Interviewer: The target is the manganese transport regulator from Candidatus Verstraetearchaeota: MCFHMSYREHKNPEDYLEFIYLNSEESSKGLVKIKEISGALGVFPSTVTEMMQRLSEKGLVIRVDYEGVRLTETGRATAKAVLSRHRILECFFYQYLGMAPEEVSDEICGIEHHISERVLARLYEKLGRPKYCPHGKPIPMAHQEG

The starting antibody has heavy (HC) and light (LC) chains, each numbered sequentially: VH: QVQLQESGPGLVKPSETLSLTCTVSGFSISGDLWHWVRQAPGKGLEWLGVILSPDLTKYNTPFTSRLTISVDTSKNQFSLKLSSVTAADTAVYYCARIWYDRDSHWGQGTLVTVSS VL: EIVLTQSPDFQSVTPKEKVTITCRASQSVSILLHWYQQKPDQSPKLLIKHAKDLESGIPSRFSGSGSGTDFTLTINSLEAEDAATYYCQQQFNYPWTFGQGTKLEIK

This is the structural model for those sequences.
Amino acid sequence: MCFHMSYREHKNPEDYLEFIYLNSEESSKGLVKIKEISGALGVFPSTVTEMMQRLSEKGLVIRVDYEGVRLTETGRATAKAVLSRHRILECFFYQYLGMAPEEVSDEICGIEHHISERVLARLYEKLGRPKYCPHGKPIPMAHQEG
Amino acid sequence: QVQLQESGPGLVKPSETLSLTCTVSGFSISGDLWHWVRQAPGKGLEWLGVILSPDLTKYNTPFTSRLTISVDTSKNQFSLKLSSVTAADTAVYYCARIWYDRDSHWGQGTLVTVSS
Amino acid sequence: EIVLTQSPDFQSVTPKEKVTITCRASQSVSILLHWYQQKPDQSPKLLIKHAKDLESGIPSRFSGSGSGTDFTLTINSLEAEDAATYYCQQQFNYPWTFGQGTKLEIK
């Protein structure tokens, strides 16, 4: 996962969406608190608040004053796409380069924000349309209805 | 349908090189993972290694100095060479297409006996 | 290297009874633990992948469970044709490894 970087590093908006998605599935209310995001991504709470405002303006999150954030339908779809890129890249490195995800975590976290859906689709087909990443986690692209 | 067939000598003298070929039909060998697994008589399965591409192999630790796995894409074949064999290398040798997220395919296996 | 330890090594079982085979990994392999069946003079046959996913064409009396380090293969109502040696295998990291095997015989 791309969440273990220092507080000094700038985080891609997609990293926020991915974290919220993964932690809202574990939450009965679907809410994720600002401090949880801050701690996981290694960014200050004020930076998280600013990012949540920007993502809200783009229709990707809903801010619930003093309780946290949740994803909109569009935000959830975006997060699943990011997660699919992450997990498909893990499959690529393991299947084609013989490298376990732990060996290439930093590379995957950098690459996943810059691979287009068209390129990803070709890679996904070449990999044999895997259902799970090398850590045994589901790849959202493989488990969606369309 | 993918089919794998091992071929090679069934008898090898000690200190020589055991050499086997796996012929793959029904699927292109490029871009997949091709394994060798062996089984000594009465013993369990032992993973030997995999070839991921012509330049990239992974070998089980005891075999890193003696084992070479290679691929010939023009013949749709991959091969095993095990040098400096002893009686302990007597086994049924299987070639296989294995990956955690797909069906597995195995050859029938071929017995190789190391004996004077 | 990830060591897989199966238990028991051998079991003699009456037909129609339930059989349980365990596999313990020396470190977590998540769900990348697979089960193979091997009958005498045959190549191994994949029964279960991802700890619990039954392969196509495998009878529903076979099931698997577990994740991480502790895994179980269960055969409900053993049939005579199930007499074989069973192996667990991890594909979590190289080198790949098999358990030592569990031989089942019919009484």

Designer: All structures and outcomes here are computed predictions, not measurements, and real binding may differ.

Interviewer: Is the variant with HC L56V and HC Y100F a gain or a loss for binding?

Designer: A large predicted loss. In the parent sequence, HC L56 touches target L97, while HC Y100 lies against target Y94, Y132, C133 and P134 and hydrogen-bonds to the Y132 backbone. The variant has no reliable placement, so I can't separate shortening the leucine from removing the tyrosine's hydroxyl.

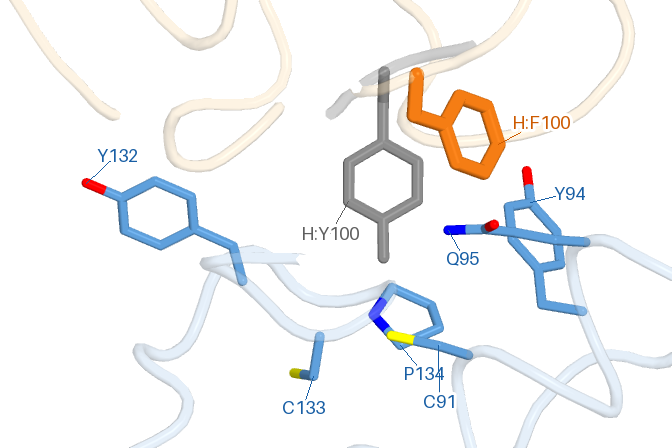
HC Y100F, old side chain in gray and new in orange, with target residues including Y94, Y132 and P134 in blue. Each close-up shows one of several predicted models, with close polar atoms joined by dashes; the text follows the consensus of the predictions, so the two can differ.

Interviewer: What's the verdict on HC L56F alone?

Designer: Unfavourable, with much weaker predicted binding. No dependable complex forms. The spot beside target L97 may suit leucine's shape better than a rigid ring, though both are hydrophobic.

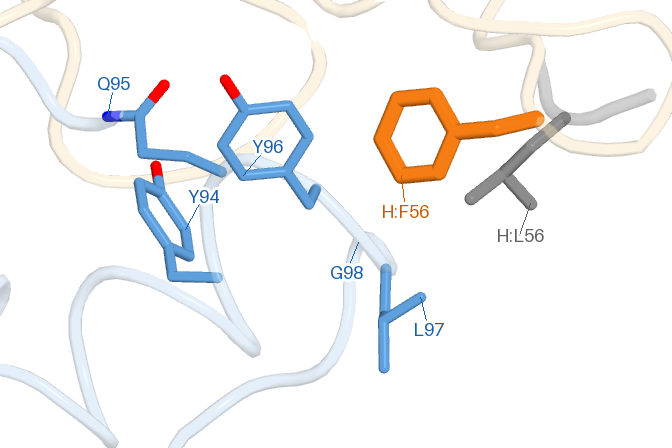
HC L56F with target residues Y94 through G98.

Interviewer: Should I prioritize HC Y100V with LC F92I?

Designer: Yes, predicted binding rises, and this becomes the parent sequence. HC V100 gives up the tyrosine's contacts, and LC I92 loses target H135 but keeps its backbone hydrogen bond to target Y94.

The antibody shifts: HC L33 and W99 meet target Y96, and HC L52 meets target L97. Meanwhile, HC W99 leaves target Y94, and HC D101 and R102 lose hydrogen bonds to the backbones of target K131 and L127. The new hydrophobic contacts may outweigh those losses, but neither mutation can be credited alone.

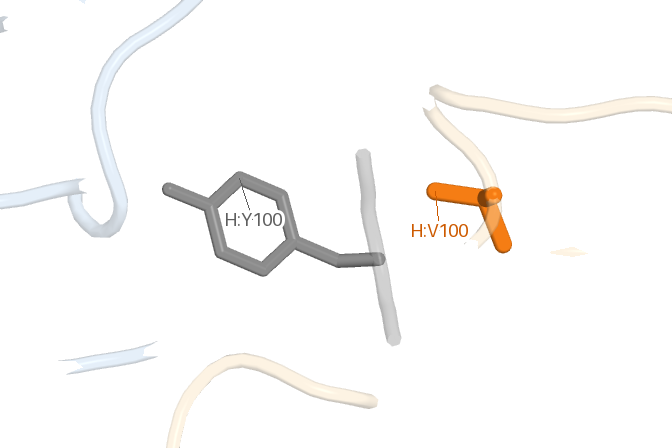
HC Y100V, with the old binder laid onto the new pose.

Interviewer: Does HC D32K with LC L32D bind better or worse than that parent?

Designer: Far worse, as modelled. HC D32 only grazes target Y96, while LC L32 rests against target P134 and H135. The variant cannot be placed with confidence. A charge beside proline's nonpolar ring could be costly, but so could the HC charge reversal.

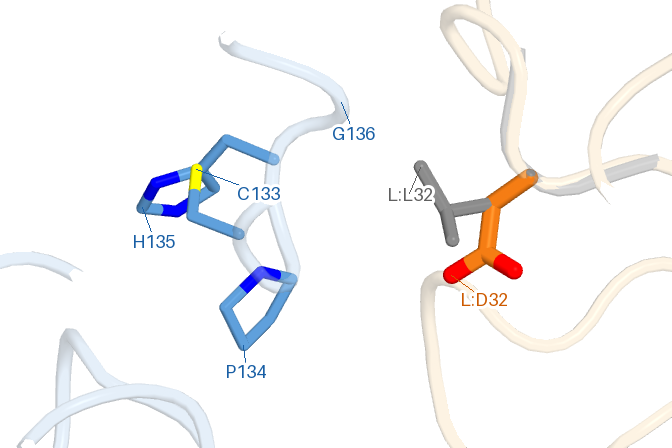
LC L32D laid onto the earlier pose, with target C133 through G136.

Interviewer: Is LC L32T with LC I92F a gain or a loss?

Designer: A predicted gain, and both carry forward. LC T32 trades leucine's contacts with target P134 and H135 for a hydrogen bond to the P134 backbone. The restored LC F92 regains target H135, though its backbone bond to target Y94 drops out. A small, neutral hydrogen-bonding residue and an aromatic ring plausibly suit this loop, but their shares are unclear.

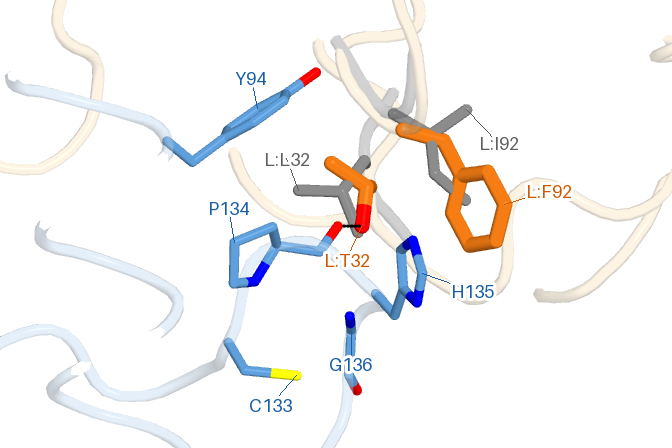
LC L32T and LC I92F with target Y94, P134 and H135.

Interviewer: What's the verdict on HC L52K?

Designer: Unfavourable, with weaker binding expected. Lysine keeps leucine's contact with target L97 and adds target Y96, but HC L33 loses touch with L97. This hydrophobic patch probably accommodates a charge poorly.

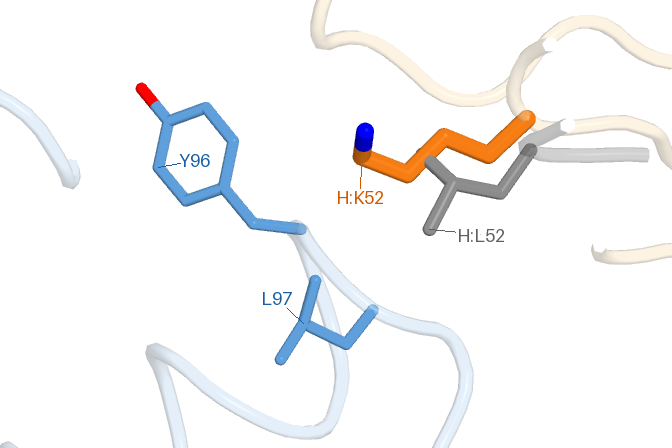
HC L52K with target Y96 and L97.

Interviewer: Should I prioritize LC K52I?

Designer: No particular reason; predicted binding is about unchanged, so the parent sequence stays. Lysine only brushes target Y132, and isoleucine makes no lasting contact, suggesting a peripheral position.

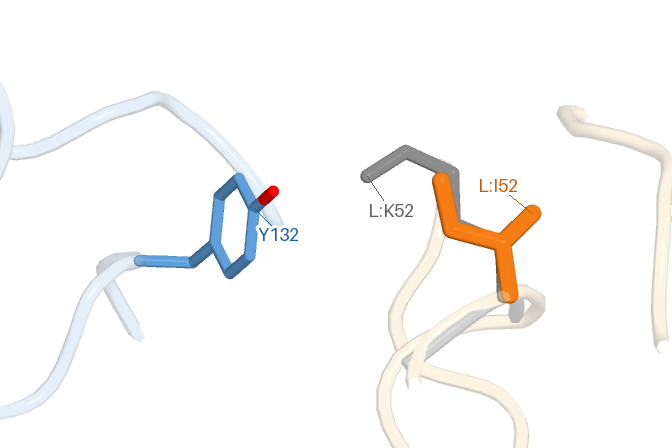
LC K52I with target Y132.

Interviewer: Tell me whether HC W99T leaves binding better or worse.

Designer: Much worse, by prediction. The tryptophan spans target Q95, Y96 and L127, and with threonine there is no convincing placement. Threonine is presumably too small to bridge those helical stretches.

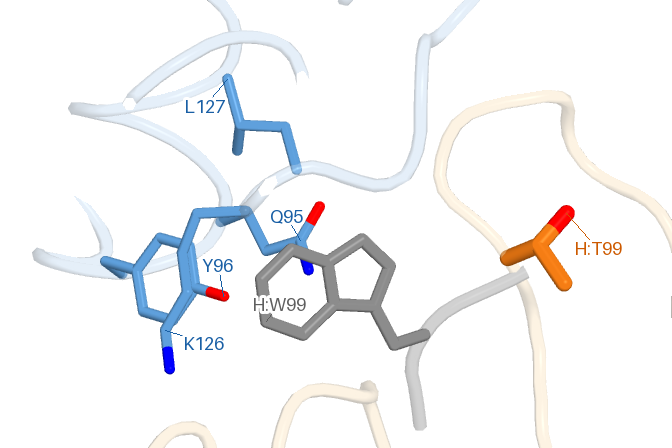
HC W99T with target Q95, Y96, K126 and L127.

Interviewer: Is HC L33W a gain or a loss?

Designer: A predicted loss. Leucine lies along target Q95 through G98. Tryptophan hydrogen-bonds to the Q95 backbone and still touches the rest, but HC L52 loses target L97. HC K58 also exchanges its salt bridge to target E103 for contact with target G98. The bulky ring may disturb its neighbours more than its new bond repays.

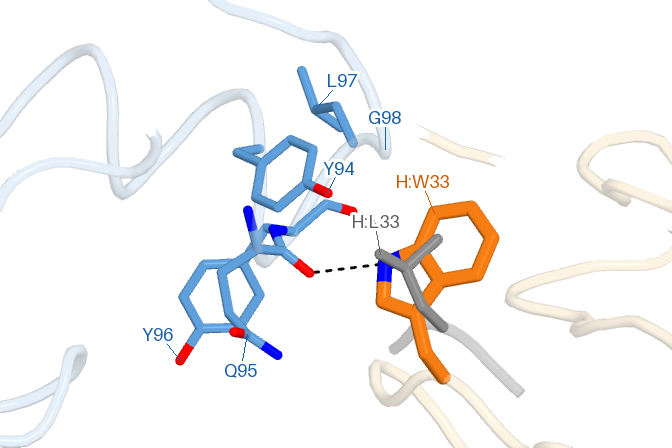
HC L33W with target Y94 through G98.

Interviewer: What's your verdict on LC T32Y?

Designer: Strongly unfavourable for predicted binding. Threonine bonds to the target P134 backbone, whereas the tyrosine variant finds no trustworthy arrangement. Both carry a hydroxyl, but tyrosine's sits beyond a large ring that probably cannot fit so near the loop.

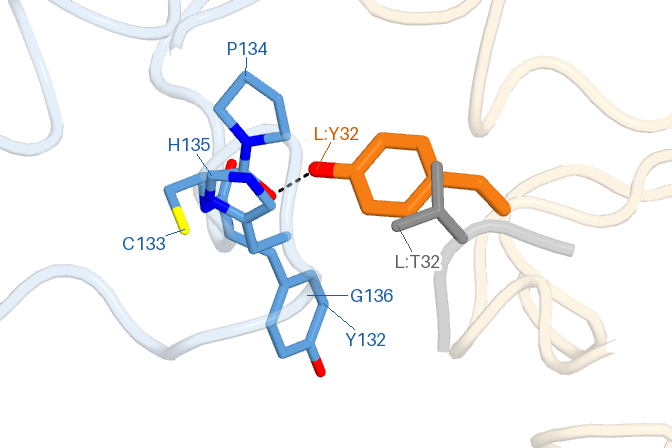
LC T32Y with target Y132 through G136.

Interviewer: Should HC R102W with LC F92I be a priority?

Designer: No, computed binding falls sharply. HC R102 hydrogen-bonds to target Y96 and the K126 backbone, and lies against L127 and G128. Tryptophan touches target Q95, Y96 and L127 and bonds to the K126 and L127 backbones, but loses the Y96 hydrogen bond. LC I92 swaps target H135 for a backbone bond to target Y94.

HC L52, K58 and W99 gain contacts, while HC L33 loses target Y96 through G98. The lost Y96 bond or H135 contact may matter, but the contacts don't clearly explain so large a fall.

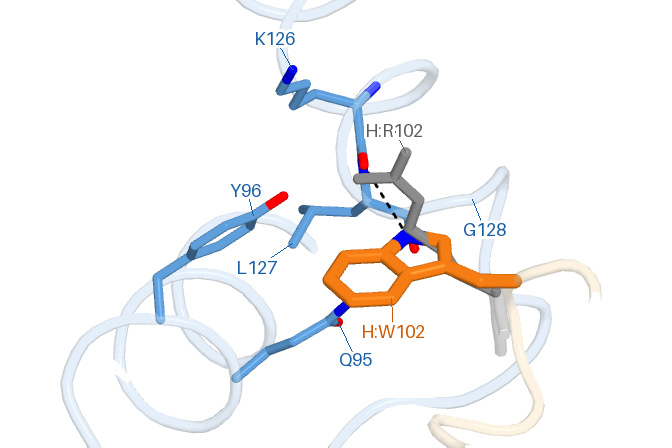
HC R102W with target Q95, Y96 and K126 through G128.

Interviewer: Is HC D101V with LC H50Y better or worse than the parent sequence?

Designer: Far worse in predicted binding. HC D101 sits against target P130 and LC H50 against target Y132, and the variant's placement is uncertain. Either the lost charge or the larger ring might upset the fit along this loop.

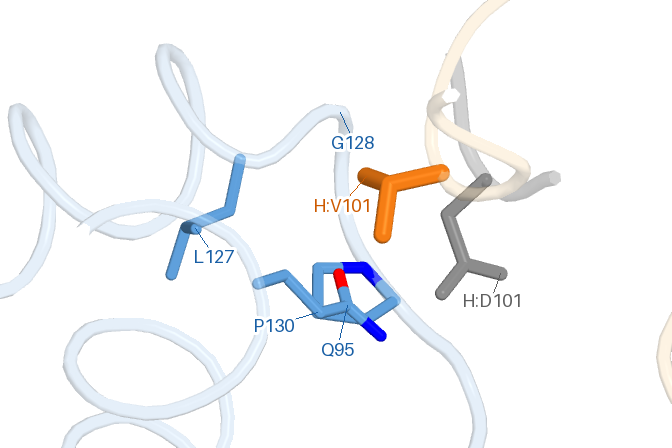
HC D101V with target Q95, L127, G128 and P130.

Interviewer: Do you see HC L33P as a gain or a loss?

Designer: A predicted gain, and it joins the parent sequence. Leucine's contacts along target Q95 through G98 shrink to a glancing touch on Q95. HC K58 trades target E103 for G98, but it does that with tryptophan too, so the contacts don't explain the gain. Compact proline may steady the antibody loop without crowding its neighbours.

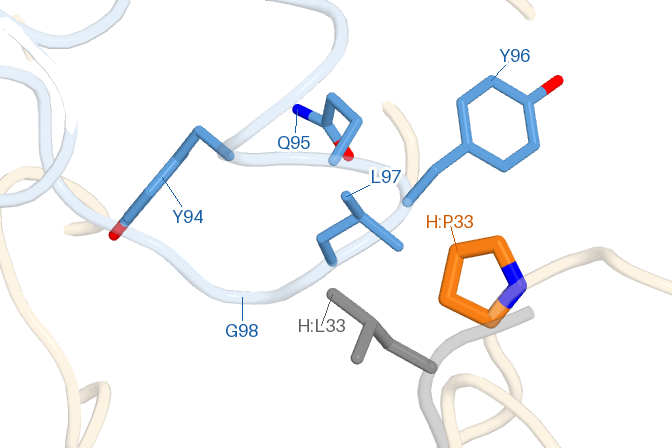
HC L33P with target Y94 through G98.

Interviewer: What's the verdict on LC W96E?

Designer: Unfavourable, with weaker modelled binding. Tryptophan hydrogen-bonds to target Y94, while glutamate holds no stable contact. Shorter and negatively charged, it probably cannot replace the ring's hydrogen-bond donor.

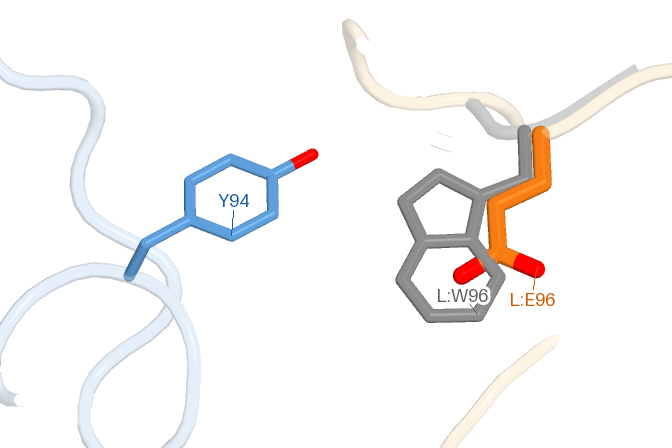
LC W96E with target Y94.

Interviewer: Should I prioritize LC I31Y with LC D53K?

Designer: No, expected binding drops steeply. LC I31 nestles against target Y132 and G136, and LC D53 skims target K131 and Y132. The variant sits differently, with neither new residue keeping contact. Added bulk, reversed charge or both could be responsible.

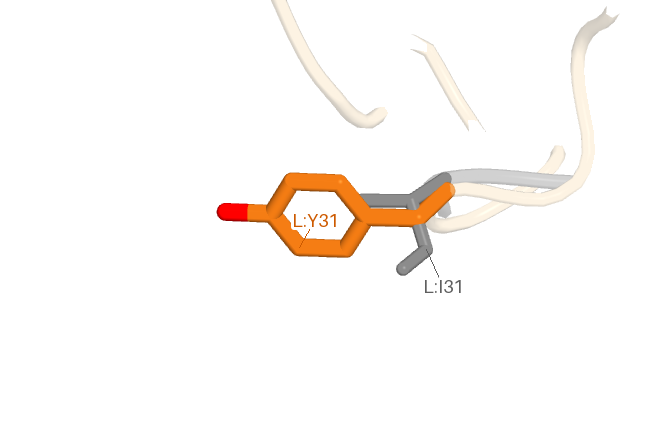
LC I31Y, with the old binder laid onto the new pose.

Interviewer: Which variant ranks highest overall?

Designer: The one carrying HC L33P, HC Y100V and LC L32T, which has a confidently modelled interface and is predicted to bind far better than the start: VH: QVQLQESGPGLVKPSETLSLTCTVSGFSISGDPWHWVRQAPGKGLEWLGVILSPDLTKYNTPFTSRLTISVDTSKNQFSLKLSSVTAADTAVYYCARIWVDRDSHWGQGTLVTVSS VL: EIVLTQSPDFQSVTPKEKVTITCRASQSVSITLHWYQQKPDQSPKLLIKHAKDLESGIPSRFSGSGSGTDFTLTINSLEAEDAATYYCQQQFNYPWTFGQGTKLEIK

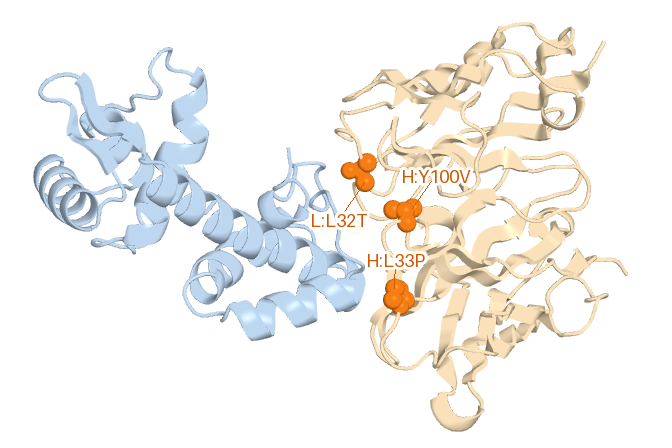
The final complex, target in pale blue and binder in pale orange, with side chains that differ from the start as orange spheres.

Interviewer: What does this target want from a binder?

Designer: Around the target's helices, the predictions favour a broad aromatic at HC W99, leucines at HC 52 and 56 against target L97, and LC W96 hydrogen-bonding to target Y94. HC K58 and LC Y94 meet target G98. HC R102 bonds to target Y96 and K126, though no variant isolates its role.

Along the target's P130 to G136 loop, they favour small, neutral LC T32 together with aromatic LC F92, with HC D101, LC I31 and LC H50 retained. They also prefer compact residues at HC 33 and, on paired evidence only, HC 100, despite little direct contact.

They disfavour large rings at HC 33, HC 56 and LC 32, lysine at HC 52, glutamate at LC 96, and shrinking HC 99. Fit with neighbouring residues appears to matter more than simply adding contacts.